Interviewer: The target is a thioredoxin domain-containing protein from Pseudomonadota, possibly just one domain of it: MDLTGLRDQPVLVYFWATWCPVCRLEQGSIESVANDYRVVAVAMQSGSPADVASYVHEHRLRVPVINDPGGAISAAWGVRATPTSFIIDRHGQIRFREVGYTSEIGLRLRLWLAGQ

The starting binder is a nanobody: QVQLVESGGGSVQAGGSLRLSCAASGRTLRILYMAWFRQAPGKERENVAVINIVFGQTYYAESVKGRFTISRDNAKNTVYLQMNSLKPEDTAVYYCAALGSDYDGITDPDEYDYWGQGTQVTVSS

Predicted starting complex, target first:
């Protein structure tokens, strides 16, 4: 995955799956963060485009989604568990990597630090 | 919630160049892809180029590869289409479009959430 396009702002890259119950509990926090920061949610191993689209519609997930059914994106990033959050600074560098649940305040603080 | 405004269209002779711009405003944090489509009279709207505005990957229709370049300026929330070696068959209304998520392809106009009003490009022989 080429990070050169991330130079002007921090980004949360959030790896999740439709079968992940922790991800379901975290959805509100991720959506709240996405109102103020750039967030990309990578759906790993969650089935066909139709399966992921149906889930997003049913659960009203309101963040940008990239589907990764074959696991190529998750493999390139070394992701083995969901949720996993990467916070990329405005220079395209990974500043924080968090495996598992991370609170909204925790995500916002890391994003703020990454934008300095 | 997203407004797209195209500019840079006009008339040019074959072999010439034009640069289109598309400025996005509103809730732009939810945009993952921006794209150019075009529609010639009597034809269906077709994809010209796509850019992932977060990661920078680009996609081009076969008919424009090597002649057109899509790029972005995230600080200005703007994408560009540099059109070189223009041909009369490039004559069309060019539309900017934005897509929030990639579920089922990035080249299908029916999947795009937001559209600009279009800008005319006319290439005379």

How does it sit?

Designer: All structures and binding effects here are computed, not measured. Numbering runs sequentially along each chain, without an antibody scheme. In the binder's CDR1 loop, L29 lies against target D36, Y37 and R38. Binder L32, with V54 and F55 of CDR2, covers a hydrophobic patch including target L6, V11, V40 and I66. CDR3 runs alongside the target strand at V65 and rests Y103 against a target helix.

Interviewer: Each step alters the template, the best design so far. What does Y103->F/D113->Q in CDR3 do?

Designer: It is predicted to be beneficial and becomes the template. Phenylalanine keeps tyrosine's contacts with target V52, A53, V56 and V65, a nonpolar surface that may prefer a ring without a hydroxyl. Binder position 113 has no steady contact either way, but neither replacement can take sole credit.

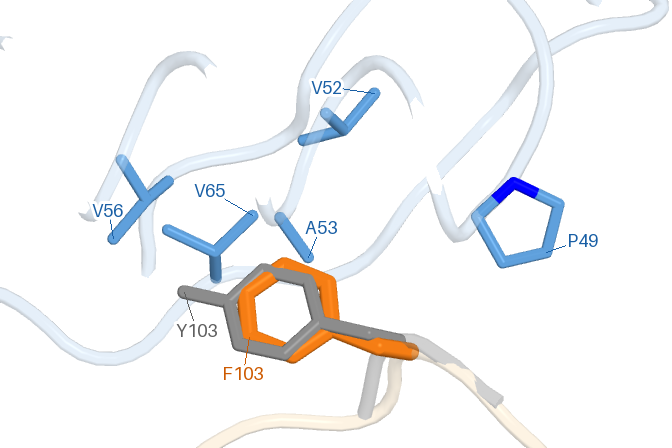
Y103->F by target V52, A53 and V56, with the old side chain gray, the new orange and target residues blue. Each close-up shows one of several predicted models, with close polar atoms joined by dashes; the text follows the consensus of the predictions, so the two can differ.

Interviewer: And V54->I/F103->Y, in CDR2 and CDR3?

Designer: The pair is predicted to be deleterious. Isoleucine loses valine's contact with target V11, while tyrosine touches the same residues as phenylalanine. Either the extra bulk or the restored hydroxyl could be responsible.

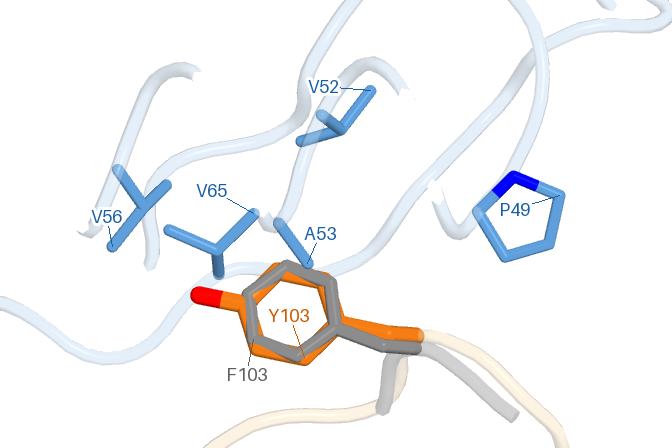
F103->Y beside target V52, A53 and V56.

Interviewer: What about L29->S/V54->I?

Designer: That is predicted to be strongly deleterious, and the binder can no longer be placed reliably. Serine may be too small to replace leucine against target D36, Y37 and R38, though isoleucine may share the blame.

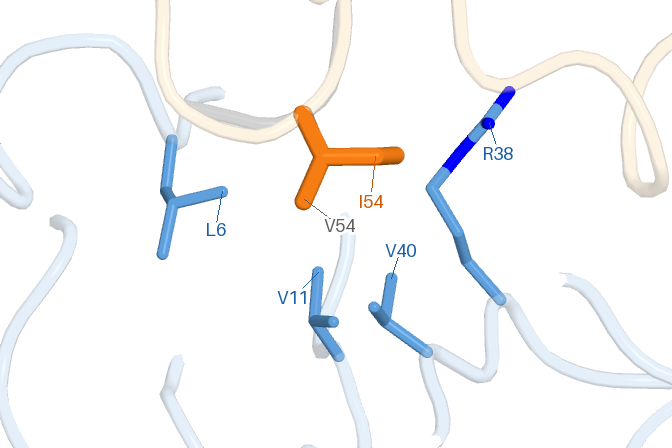
V54->I among target L6, V11, R38 and V40.

Interviewer: How does D102->M in CDR3 fare?

Designer: It is predicted to be neutral, so the template stays. The backbone hydrogen bond to target V65 persists and another forms with N67. Such bonds need no particular side chain, which may explain the tolerance.

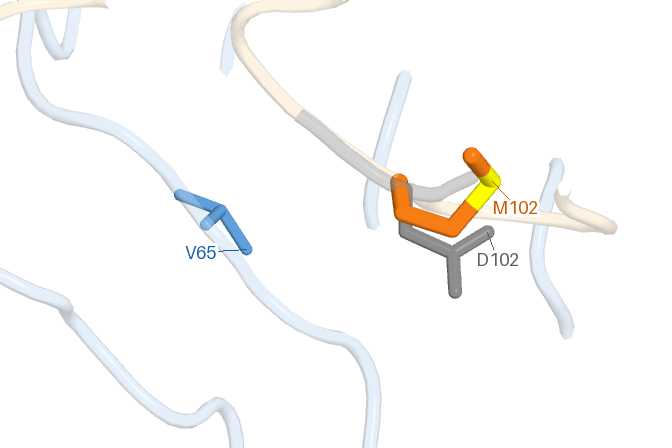
D102->M next to target V65.

Interviewer: And I31->Y in CDR1?

Designer: This replacement is predicted to be deleterious. Both residues bond to target R38 through their backbone, so the ring adds no contact. Binder L29 loses its own backbone bond to that arginine, perhaps because the loop shifts.

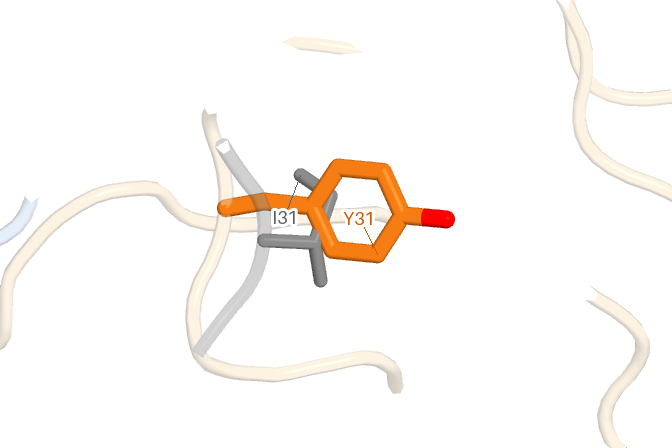
I31->Y, with no target residue near enough to draw.

Interviewer: What happens with L32->W/V54->F?

Designer: Together they are predicted to be strongly deleterious, with no dependable binding arrangement. In the template, both positions touch target V40. Two large rings probably crowd that shared patch.

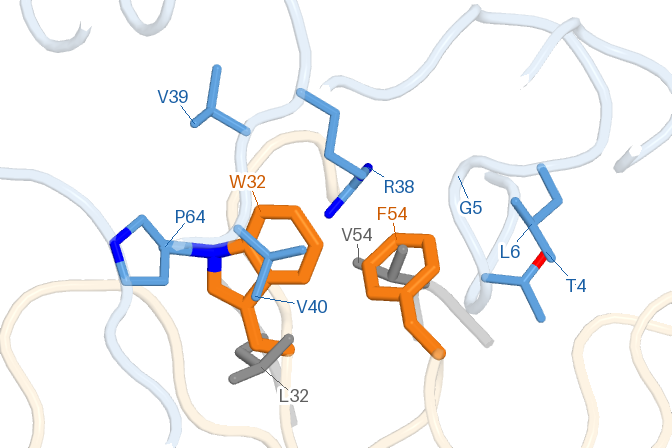
L32->W/V54->F near target L6, V40 and P64.

Interviewer: And L29->M/V54->T?

Designer: The step is predicted to be deleterious. Methionine loses leucine's contact with target D36 and its backbone bond to R38. Threonine keeps target V11 and V40 but gives up L6 and R38. Although shaped like valine, its polarity may suit this patch less.

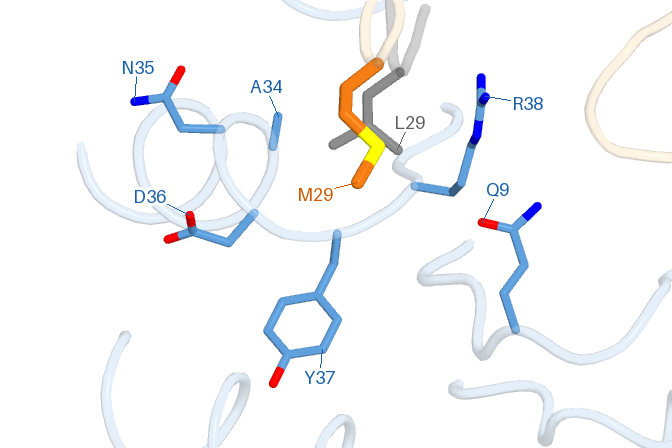
L29->M alongside target D36, Y37 and R38.

Interviewer: What does L29->F do alone?

Designer: It is predicted to be strongly deleterious, leaving the binder's placement uncertain. The site along target D36, Y37 and R38 apparently accommodates a branched leucine much better than a rigid aromatic ring, so hydrophobicity alone seems insufficient.

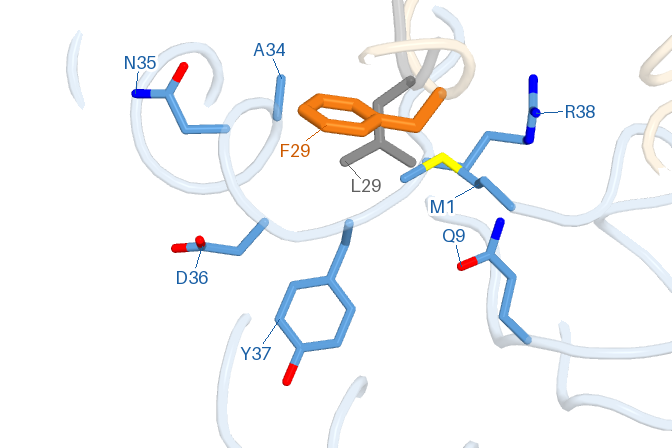
L29->F near target Q9, D36, Y37 and R38.

Interviewer: How about I31->L/F103->V, in CDR1 and CDR3?

Designer: That combination is predicted to be deleterious. Leucine preserves the backbone bond to target R38, but valine loses all of the ring's steady contacts with target V52, A53, V56 and V65. It is probably too short to reach the helix, although its effect is not isolated.

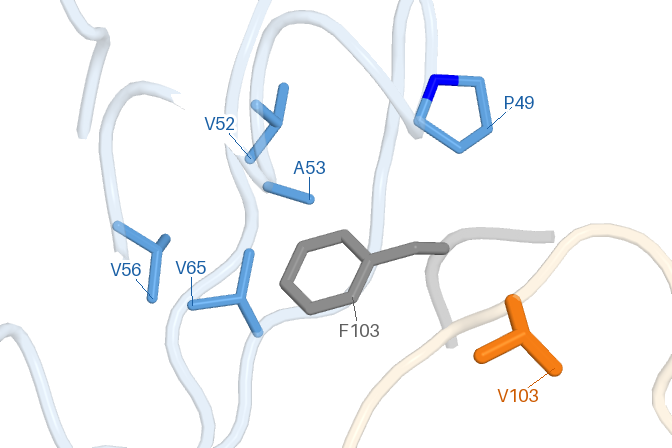
F103->V with target V52, A53, V56 and V65.

Interviewer: And L32->S in CDR1?

Designer: Serine there is predicted to be strongly deleterious. Leucine nestles against target V40, P64 and I66, whereas serine only grazes V40 and P64. Binder V54 also loses target V11 and R38, suggesting that leucine supports the neighboring packing too.

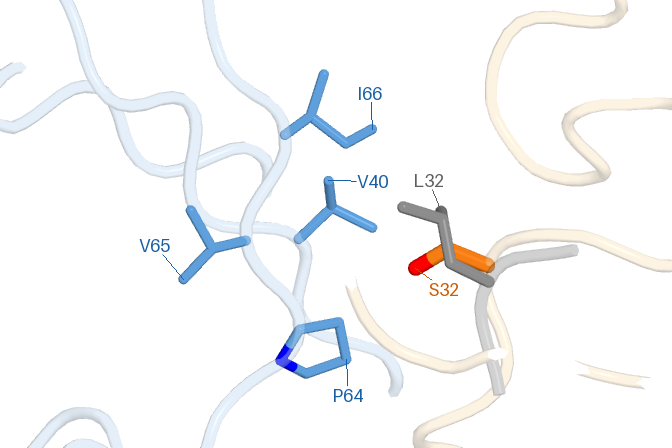
L32->S by target V40, P64 and I66.

Interviewer: What of L29->F/S101->H, in CDR1 and CDR3?

Designer: The pair is predicted to be strongly deleterious, and no trustworthy complex emerges. Histidine replaces a serine bonded to target V65, but L29->F has this effect alone, so we learn little about histidine.

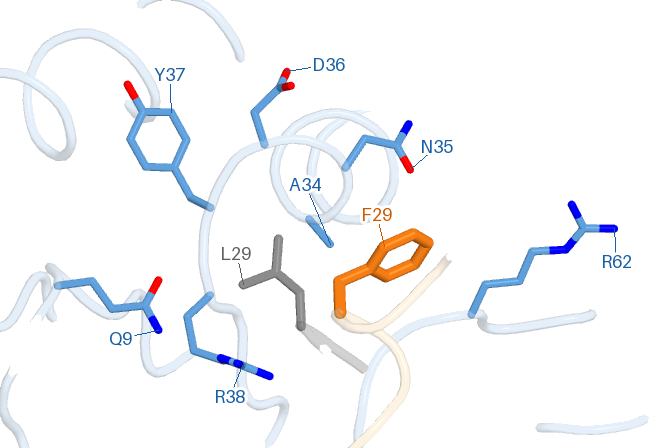
L29->F beside target D36, Y37, R38 and R62.

Interviewer: And S101->V by itself?

Designer: It is predicted to be deleterious. Valine still touches target V65 but lacks the hydroxyl that bonds to its backbone, and binder F103 loses contact with that residue. A new backbone bond there from binder G100 apparently fails to compensate.

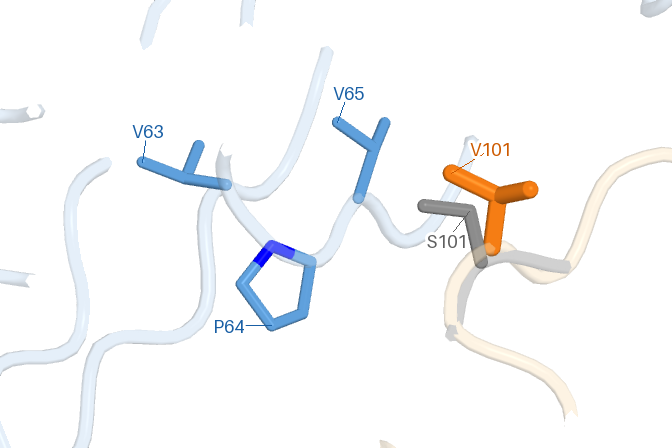
S101->V along target V63, P64 and V65.

Interviewer: What comes of R30->E/L32->I in CDR1?

Designer: This step is predicted to be deleterious. Arginine hydrogen-bonds to target N35 and the backbone of R62, while the shorter glutamate merely brushes target P64. Isoleucine keeps target P64 and I66 but loses V40. Either loss could matter.

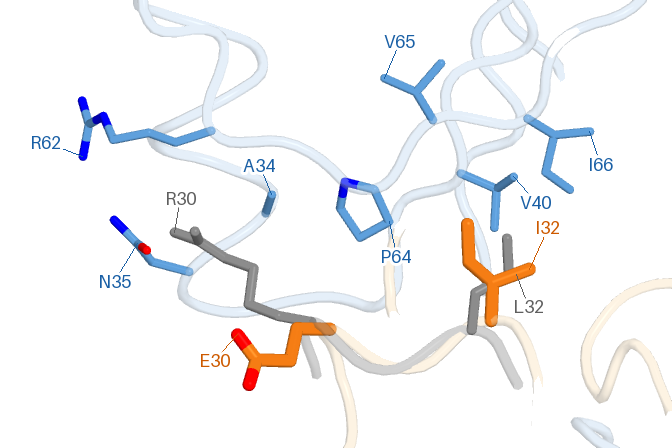
R30->E/L32->I among target N35, V40, R62 and P64.

Interviewer: And S101->Y/D102->M in CDR3?

Designer: These replacements are predicted to be beneficial, and both enter the template. Tyrosine keeps contact with target V65, reaches V56 and bonds to the backbone of L61 instead of V65. Methionine pairs its backbone with target V65 and N67, and binder G100 and F103 gain backbone bonds to that strand. Since methionine alone is predicted to be neutral, tyrosine's reach and hydroxyl probably matter, though the two may cooperate.

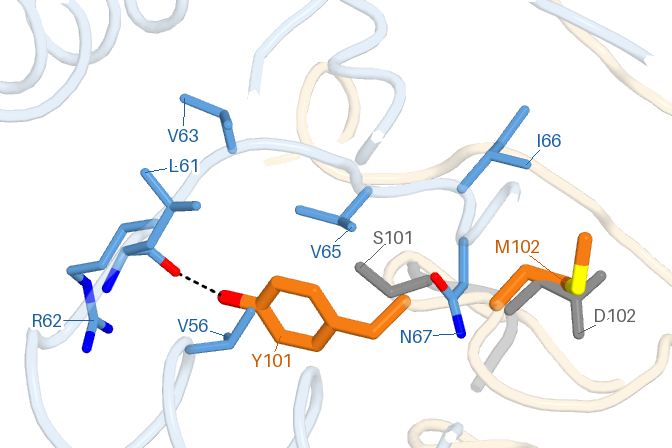
S101->Y/D102->M by target V56, L61, V65 and N67.

Interviewer: What does V54->D do in CDR2?

Designer: Aspartate is predicted to be strongly deleterious, with no convincing docked position. Valine sits against target V11 and V40, where burying a negative charge would probably be costly.

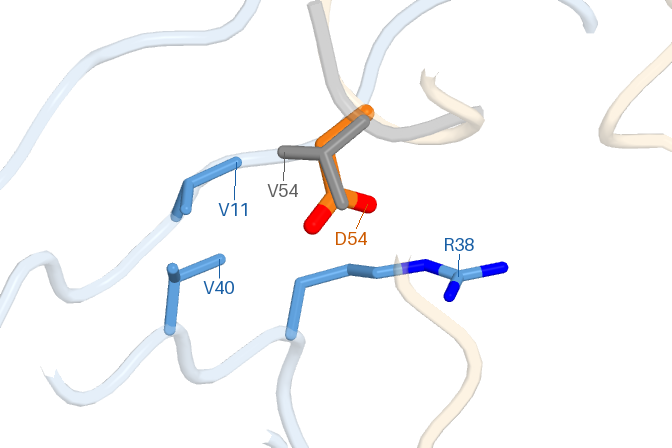
V54->D, overlaid on the template's pose, near target V11, R38 and V40.

Interviewer: And Y33->S/M102->S, in CDR1 and CDR3?

Designer: They are predicted to be strongly deleterious, leaving the binding geometry unresolved. The contacts do not explain it: tyrosine only skims target I66, and methionine bonds through its backbone. The tyrosine might brace the binder's own loops.

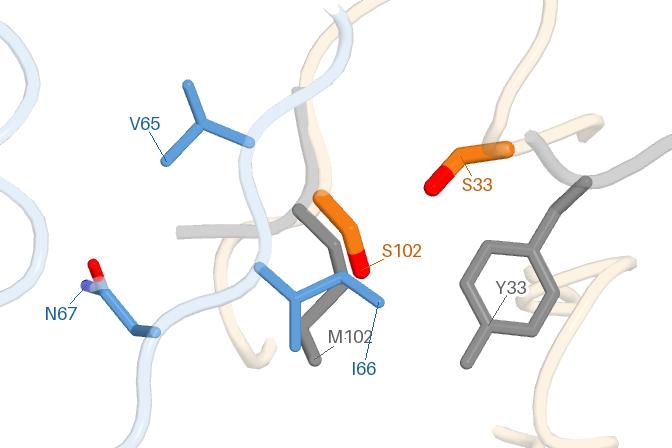
Y33->S/M102->S with target V65, I66 and N67.

Interviewer: How about Y33->S/V54->L?

Designer: This too is predicted to be strongly deleterious, without a reliable placement. Leucine may fit poorly against target V11 and V40. The recurrence of Y33->S casts suspicion on it as well, but neither step isolates it.

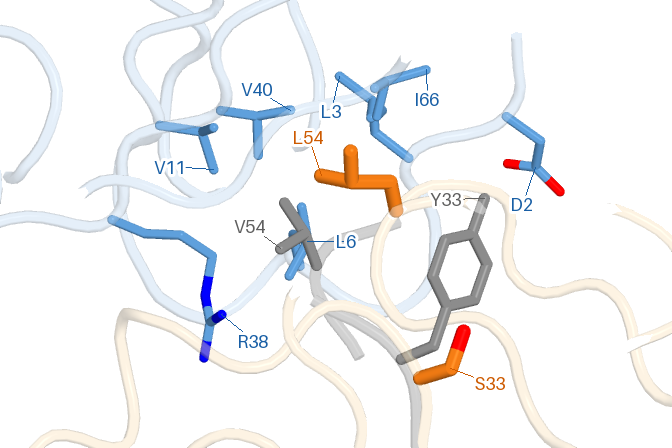
Y33->S/V54->L near target V11, V40 and I66.

Interviewer: And G100->M in CDR3?

Designer: It is predicted to be beneficial and joins the template. Glycine offers only a backbone bond to target V65. Methionine keeps that bond and lays its flexible side chain across target R62, V63 and P64, plausibly filling unused space.

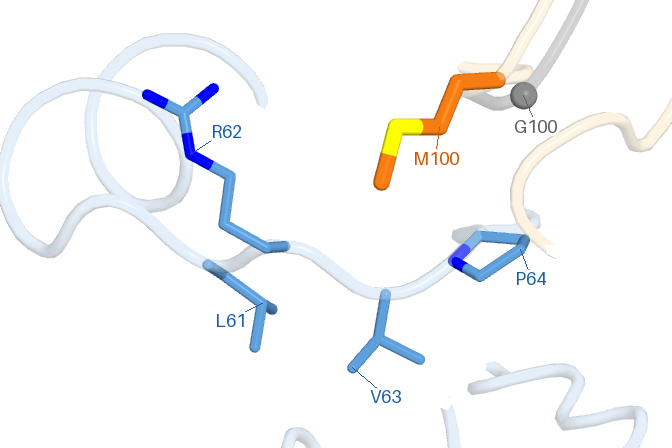
G100->M beside target R62, V63 and P64.

Interviewer: Which design is best overall?

Designer: The one carrying G100->M/S101->Y/D102->M/Y103->F/D113->Q, a set predicted to be strongly beneficial relative to the start, with a confidently modelled interface: QVQLVESGGGSVQAGGSLRLSCAASGRTLRILYMAWFRQAPGKERENVAVINIVFGQTYYAESVKGRFTISRDNAKNTVYLQMNSLKPEDTAVYYCAALMYMFDGITDPDEYQYWGQGTQVTVSS

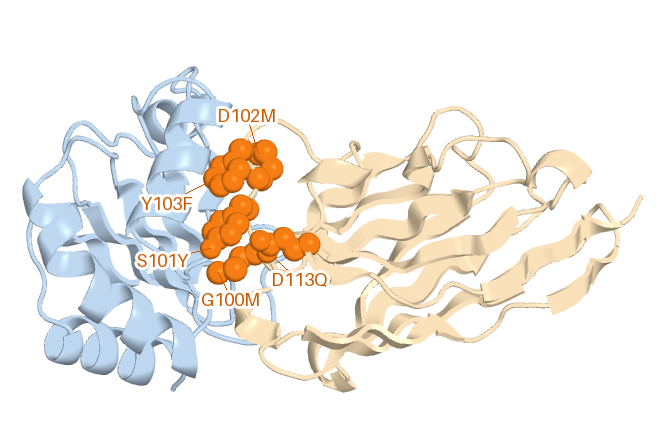
The final complex, with the target pale blue, the binder pale orange and side chains that differ from the start as orange spheres.

Interviewer: So what does this target want from a binder?

Designer: The predictions favor a CDR3 whose backbone pairs with target V65 and N67 while large side chains cover the surface nearby. That means methionine at binder position 100 over target R62 to P64, tyrosine at 101 reaching target V56 and L61, and phenylalanine at 103 against the helix. Binder position 102 accepts aspartate or methionine.

In CDR1 and CDR2, they favor closely fitting aliphatic residues: leucine at 29 and 32, and valine at 54. They argue against phenylalanine at 29, tyrosine at 31, serine at 32, aspartate at 54 and valine at 101. Keeping binder Y33 and R30 looks prudent, though that evidence comes from paired replacements, and R30 ends up near the like-charged target R62.